The nanobody covered a largely acidic surface of a coactosin-like protein from winged insects (Pterygota), made up of one side of a helix, the loop after it and a neighbouring strand. Every structure and outcome described here was computed, and none was measured.

Target sequence: MSVETVEGTEYDQIVLNGPKKVAMATSLDADAIREAYADVRSDTSETQWAVFKFDGQRIVCFAKGDEFDKFKEHFGENERAFGYIRVQTGDEMSKRQKFLFVTWVGPSVSVIQRAKMSTDKSMIKDIIKNFAVELQLEALSECDLSYFKEALNKAGGANYGTGVRDL

Starting nanobody: EVQLVESGGGLVKPGGSLRLSCAASGFIFSVYRMAWFRQAPGKEREFVSKIDYLGRTYYADSVKGRFTISRDNAKNSLYLQMNSLRAEDTAVYYCARVGVNSDIEDAIWGQGTLVTVSS

Co-folded model of the target and the binder:
């Protein structure tokens, strides 16, 4: 018998019979997310991106890869997802590596799940702290490497993340 | 809980073959790099083979051409096919989940399975 209890009160009964907020609480596979974050950031790793999705109420690392076309394949019309992606910017003489945090909310995602996205993304951003730009995507046409590079250039190494930059 | 459980070890004659298995649970197997290490009596644990999540394989020079690593993501399983076995392959073999750049400091290890190559 569980004993987190405050227990034996109307308080417990209200939680049991009330809205199912606790049953819908988002959690993280923190070890896997942390590993994927480090993997994408490593200059010696083959990994260029990671995709995170919901397995029930839990955010997990769903896929990693090195090809942009495979990255965009993960963003389905009925899905919420996050991406962390390394993008090379600059020209042949002055190449730089920049990182984007991507949020995807598919066009057919329910109103309830869409409304939760702001809260849910803040949880994963506690692990994925360093990126130059955050992009919120709702159409696959926006998942485009030229668009990503343009966003990085406009931001100039931007402060959209929770990194060391002053927000 | 993360678990790795090796099986398939045993006694085999020189020149023989053996297939090791590792059953993984408690994590999403398909996004991790997996490896086999071994430890012979009186020696330090040494790298045998690695397979990344893209299916690329890597081998220690001492086992190239004789051992084949593979994975089955649908079964959450890692395998090591060992052919042309030699006495020097005698060791406890460990399944490992390894980190970025095969960093063993964050590795998760199985309990090991003993392989003995002897007449």
């Amino acid at each position: 018998m569980s004993v987190e209890t405050v227990e034996g009160t109307e308080y417990d009964q209200i939680v049991l019979n009330g809205p199912k907020k606790v049953a819908m609480a988002t959690s993280l596979d923190a070890d896997a997310i942390r590993e994927a974050y480090a993997d994408v950031r490593s200059d010696t790793s083959e990994t260029q991106w990671a995709v995170f999705k919901f397995d029930g109420q839990r955010i997990v690392c769903f896929a990693k890869g090195d090809e942009f076309d495979k990255f965009k394949e993960h963003f389905g019309e009925n899905e919420r997802a996050f991406g962390y992606i390394r993008v090379q910017t600059g020209d042949e003489m002055s190449k730089r590596q920049k990182f984007l945090f991507v949020t995807w909310v598919g066009p057919s995602v329910s109103v309830i799940q869409r409304a939760k996205m702001s809260t849910d993304k803040s949880m994963i951003k506690d692990i994925i702290k360093n990126f130059a730009v955050e992009l919120q995507l709702e159409a696959l046409s926006e998942c485009d490497l030229s668009y990503f590079k343009e966003a990085l250039n406009k931001a100039g190494g931007a402060n959209y993340g929770t990194g060391v930059r002053d927000l | 809980e993360v678990q790795l459980v090796e099986s398939g070890g045993g006694l085999v004659k020189p020149g023989g073959s053996l297939r090791l298995s590792c059953a993984a649970s408690g994590f999403i197997f398909s996004v991790y790099r997996m490896a086999w290490f071994r430890q012979a009596p009186g020696k330090e644990r040494e790298f045998v083979s690695k397979i990344d999540y893209l299916g690329r394989t890597y081998y220690a020079d001492s086992v190239k051409g004789r051992f084949t690593i593979s994975r089955d993501n649908a079964k959450n399983s890692l395998y090591l096919q060992m052919n042309s076995l030699r006495a020097e392959d005698t060791a406890v073999y460990y399944c490992a989940r390894v980190g970025v750049n095969s960093d063993i400091e964050d590795a998760i290890w199985g309990q090991g399975t003993l392989v003995t190559v002897s007449s």

Numbering runs sequentially along each chain, with no antibody scheme. At the start, the binder's Ile28 and Val31 lay against the target strand, and its Tyr32 and Val100 against the helix. Binder Arg33 formed salt bridges with target Asp39 and Glu46, while binder Tyr53 rested on target Thr47 and Lys64. Each variant was made from the best design so far and compared with it.

R33S/V98I was predicted to bind far worse than the start. Serine removed the binder charge that had paired with target Asp39 and Glu46, whereas binder Val98 had only grazed target Glu35. The lost arginine was the likelier cause, but the edits came together and the variant could not be placed reliably.

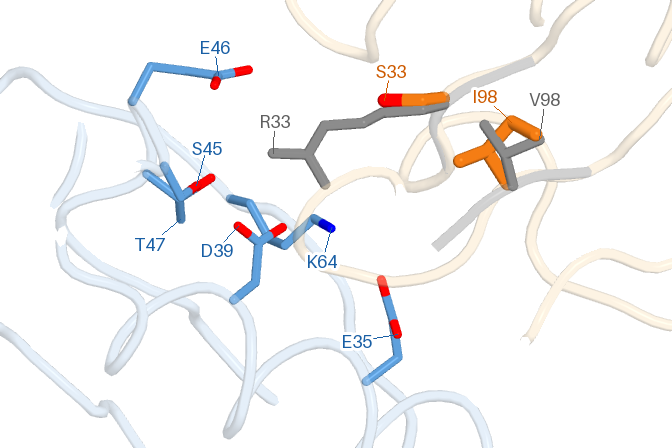
R33S/V98I laid onto the earlier pose near target Glu35, Asp39 and Glu46, with old side chains gray, new ones orange and target residues blue. Here and below, any dashes link polar atoms that lie close in one sampled model; some don't hold up in repeat predictions, and the text doesn't count them.

Y53N/V100I also greatly reduced predicted binding. In CDR2 it removed the ring lying against target Thr47 and Lys64, and in CDR3 it enlarged the side chain touching target Ala38 and Asp39. No dependable binding mode emerged, and neither edit could be blamed alone.

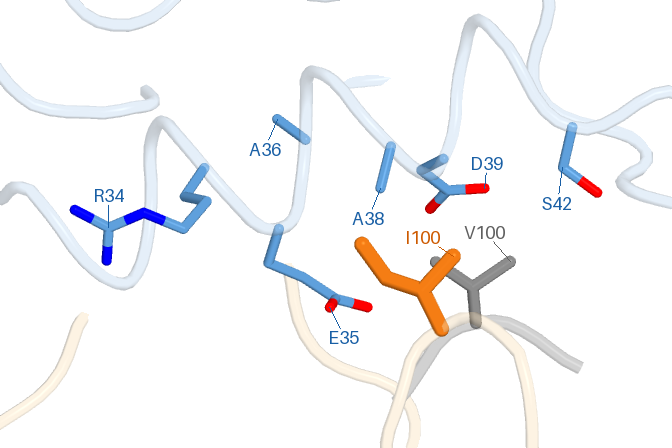
V100I laid onto the earlier pose beside target Glu35, Ala38 and Asp39.

D52S was predicted to bind better. The CDR2 aspartate had held a negative charge close to target Glu46, and serine offered that carboxylate a hydrogen bond instead, probably turning repulsion into attraction. Binder Leu54 also settled against target Glu46, although binder Asn101 lost its hydrogen bond to target Thr44. The edit was carried forward.

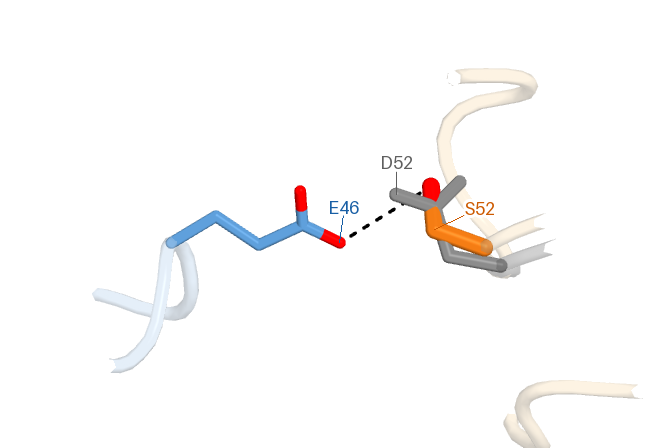
D52S beside target Glu46.

With S30R/G99N, predicted affinity was higher again. In CDR1, Ser30 had made no lasting contact, but arginine lay against target Phe62 and hydrogen-bonded to its backbone. In CDR3, asparagine leaned on target Glu35, which glycine had hardly reached. Either longer side chain may have supplied the gain, and both joined D52S in the best design so far.

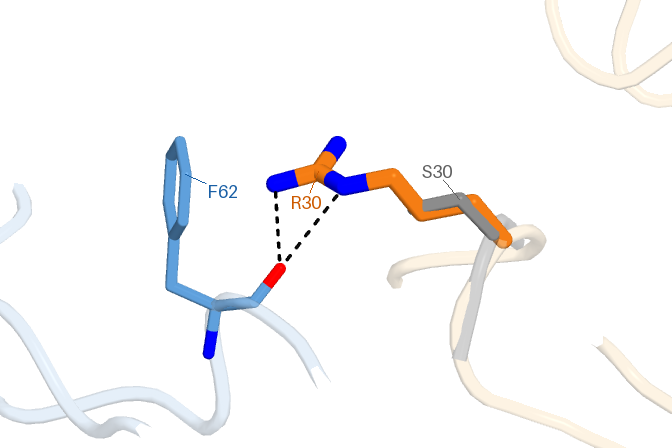
S30R beside target Phe62.

N101L was predicted to be strongly deleterious. This CDR3 asparagine had only brushed target Ala38 and Ser42, and leucine merely grazed the latter. However, binder Tyr32 lost its packing with target Ala32, as did binder Val100 with target Ala38. This suggested that a peripheral edit could disturb how other residues met the helix.

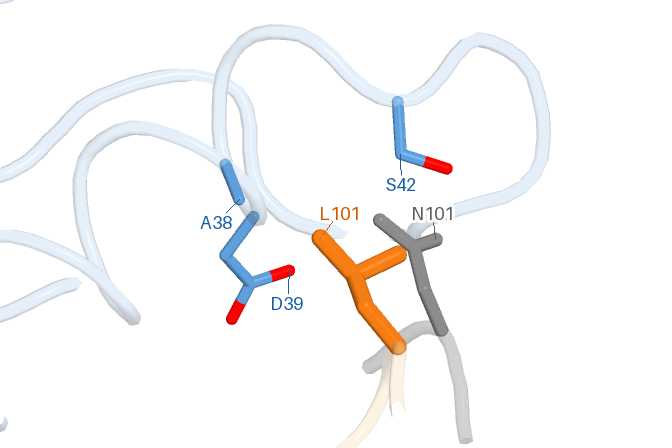
N101L near target Ala38, Asp39 and Ser42.

R33Q sharply lowered predicted affinity. The CDR1 arginine had made a salt bridge with target Asp39 and a hydrogen bond to target Ser45, and neutral glutamine kept neither. Binder Tyr32, Asn99 and Val100 lost helix contacts too. Arginine therefore seemed to anchor this region, despite the nearby positive charge of target Lys64.

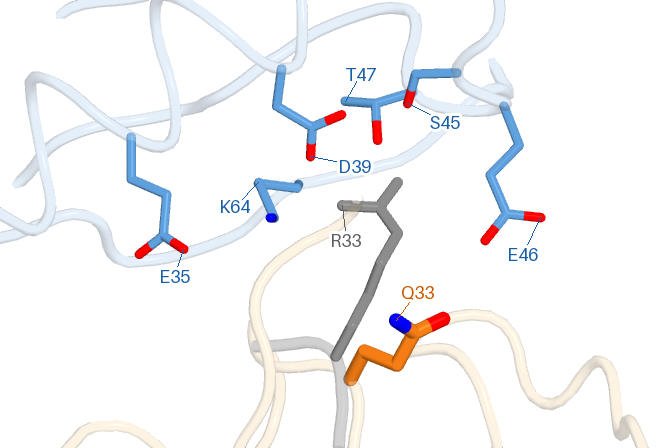
R33Q among target Asp39, Ser45, Glu46 and Lys64.

R56K left predicted binding essentially unchanged. The CDR2 arginine had formed salt bridges with target Glu46 and Asp66, while lysine found no steady partner. In possible compensation, binder Arg33 gained a salt bridge with target Glu46, and binder Val100 gained packing with target Glu35. The edit was not kept.

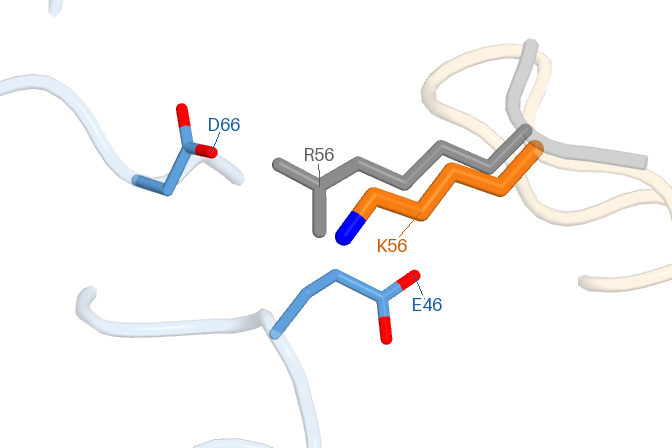
R56K near target Glu46 and Asp66.

The L54V variant was predicted to bind more weakly. Leucine in CDR2 had rested against target Glu46 and Asp66, which the shorter, beta-branched valine apparently could not reach. Binder Ser52 and Arg56 also lost their hold on target Glu46, although binder Arg33 gained a salt bridge to it.

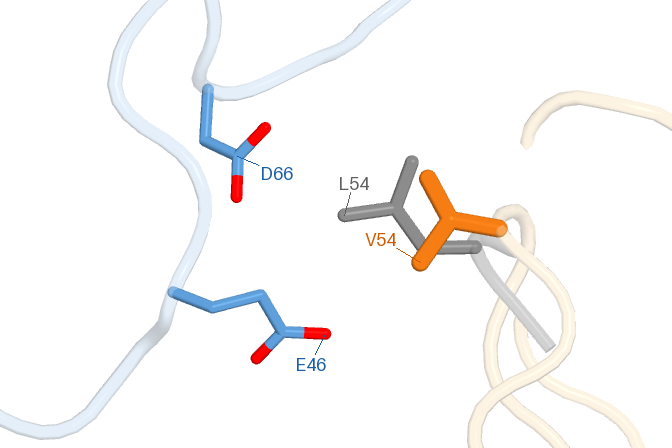
L54V beside target Glu46 and Asp66.

For S52G/Y53Q, predicted binding was greatly reduced. The pair stripped CDR2 of both the hydroxyl that bonded to target Glu46 and the ring that met target Thr47 and Lys64. Glycine may also have loosened the loop, but without a trustworthy modelled complex the cause remained uncertain.

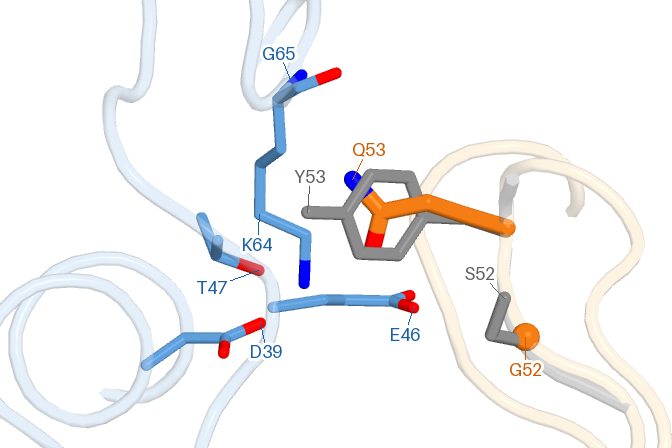
S52G/Y53Q laid onto the earlier pose near target Glu46, Thr47 and Lys64.

R56N was predicted to bind worse. Asparagine replaced the salt bridges to target Glu46 and Asp66 with a hydrogen bond to the former, and binder Tyr32 slipped off target Ala32. Since lysine had been tolerated without steady contacts, a positive charge near these acids seemed to matter more than any particular salt bridge.

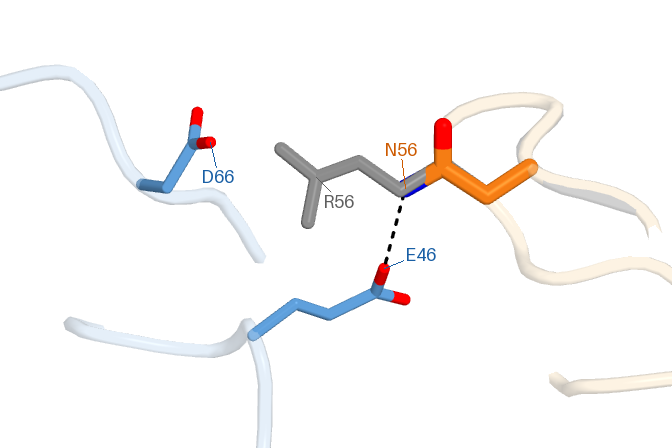
R56N near target Glu46 and Asp66.

V31M/Y53N gave a much lower predicted affinity. Binder Val31 had fitted against target Cys61 and Ala63, with a backbone hydrogen bond to target Lys64. The longer methionine might have crowded that fit, but the variant had no reliable placement. It also shared Y53N with an earlier poor variant, so methionine could not be judged separately.

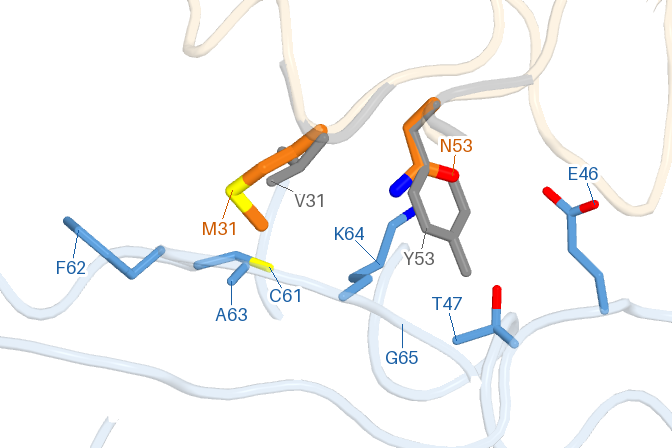
V31M/Y53N laid onto the earlier pose near target Thr47, Cys61, Ala63 and Lys64.

Y32N was predicted to be deleterious. The CDR1 tyrosine had covered target Ala32, whereas the small, polar asparagine made no lasting contact. Binder Val31, Asn99 and Val100 lost packing as well, suggesting that the ring helped seat both CDR1 and CDR3.

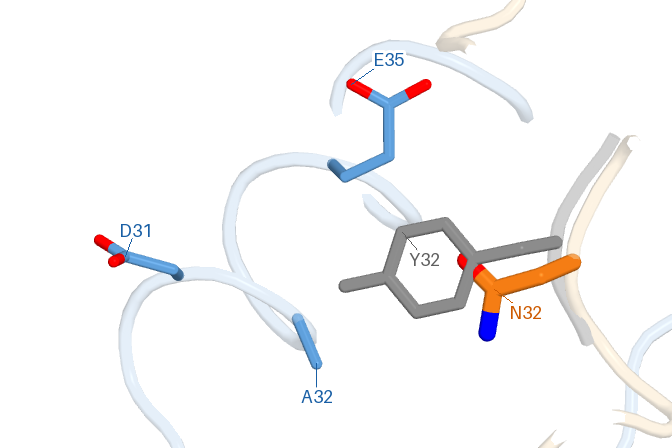
Y32N near target Asp31, Ala32 and Glu35.

Y53H improved predicted binding. Histidine kept the hydrogen bond to target Thr47 and the packing against target Lys64, though it no longer packed against the threonine. Binder Arg33 regained its salt bridge with target Glu46, and binder Leu54 reached target Gly65. The smaller ring may have let these neighbours fit more closely. Y53H joined D52S and S30R/G99N in the best design so far.

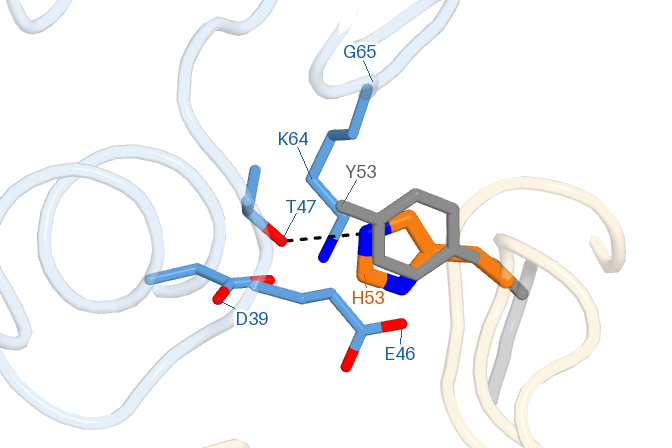
Y53H among target Glu46, Thr47, Lys64 and Gly65.

H53Q/N99G was predicted to bind far more weakly. Glutamine preserved histidine's contacts and added a hydrogen bond to target Asp39, while glycine gave up the packing against target Glu35. These contacts did not readily explain so large a drop, which could have come from either edit or both.

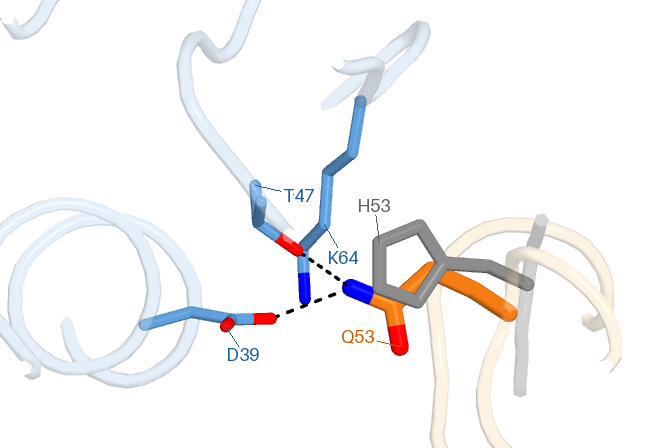
H53Q near target Asp39, Thr47 and Lys64.

With L54R, predicted affinity was far lower. Arginine still lay against target Glu46 and Asp66 and added a salt bridge to the latter. However, it lost leucine's contact with target Gly65, and binder Arg33 lost its bridge to target Glu46. Another positive charge near binder Arg33 and Arg56 may have upset the existing pairings.

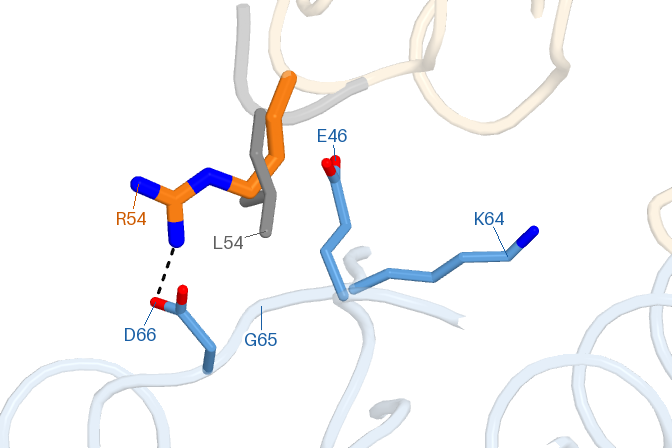
L54R beside target Glu46, Gly65 and Asp66.

L54S reduced predicted binding. Serine traded leucine's packing across target Glu46, Gly65 and Asp66 for a hydrogen bond to the glutamate. Together with the valine and arginine results, this implied that the position suited a nonpolar side chain with leucine's reach, even among acidic neighbours.

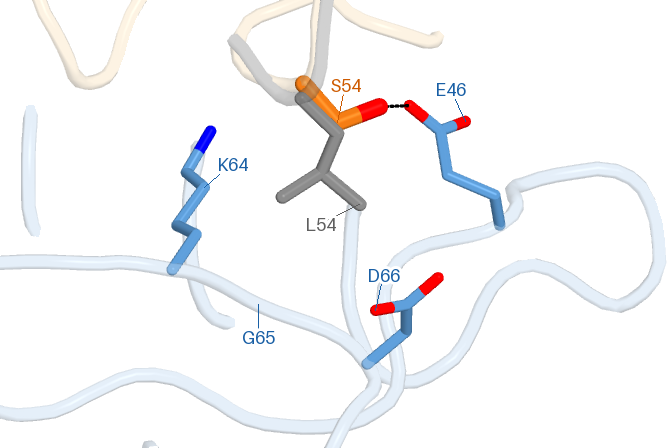
L54S beside target Glu46, Gly65 and Asp66.

R33H/H53W was predicted to bind much worse. Binder His33 made only a hydrogen bond to target Asp39, where arginine had bridged both that residue and target Glu46. Tryptophan spread over target Thr47, Lys64 and Gly65, but binder Arg30 and Leu54 lost packing. Lost charge and added bulk were both plausible causes.

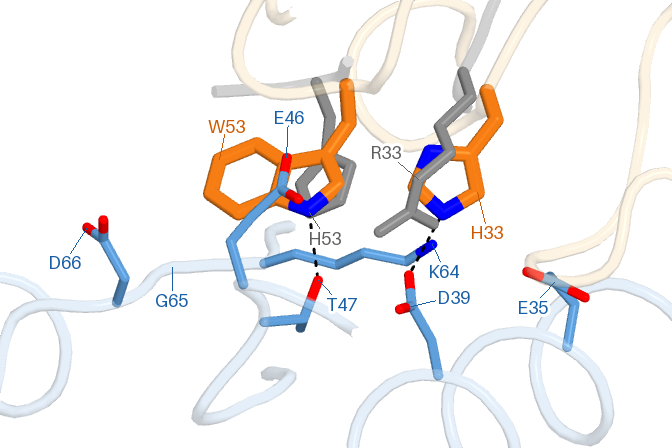
R33H/H53W among target Asp39, Glu46, Thr47, Lys64 and Gly65.

The best design overall carried S30R/D52S/Y53H/G99N. It was predicted to bind far better than the start, and its interface was modelled with confidence.

Final nanobody: EVQLVESGGGLVKPGGSLRLSCAASGFIFRVYRMAWFRQAPGKEREFVSKISHLGRTYYADSVKGRFTISRDNAKNSLYLQMNSLRAEDTAVYYCARVNVNSDIEDAIWGQGTLVTVSS

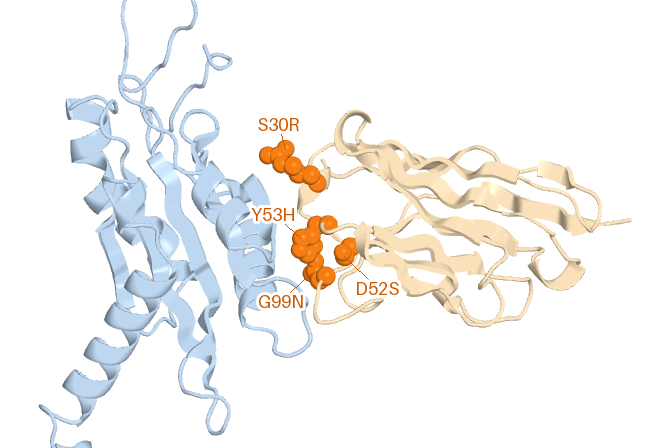
The final complex, with the target pale blue, the binder pale orange and side chains that differ from the start as orange spheres.

Against this target, the predictions favored a binder anchored by Arg33, paired with target Asp39 and Glu46. Around that glutamate, they preferred a small, neutral hydrogen-bond donor at binder position 52, leucine at 54 and a positive charge at 56. At binder position 53, histidine suited target Thr47 and Lys64 better than tyrosine did. Binder Ile28, Arg30 and Val31 covered the strand, while Tyr32, Asn99 and Val100 covered the helix, although the benefit of Arg30 and Asn99 was seen only jointly.

The predictions disfavored an acid at binder position 52, replacement of Arg33 or Leu54, a small polar residue in place of Tyr32, and leucine at 101. An added hydrogen bond or salt bridge did not by itself ensure better predicted binding, particularly when existing packing was lost.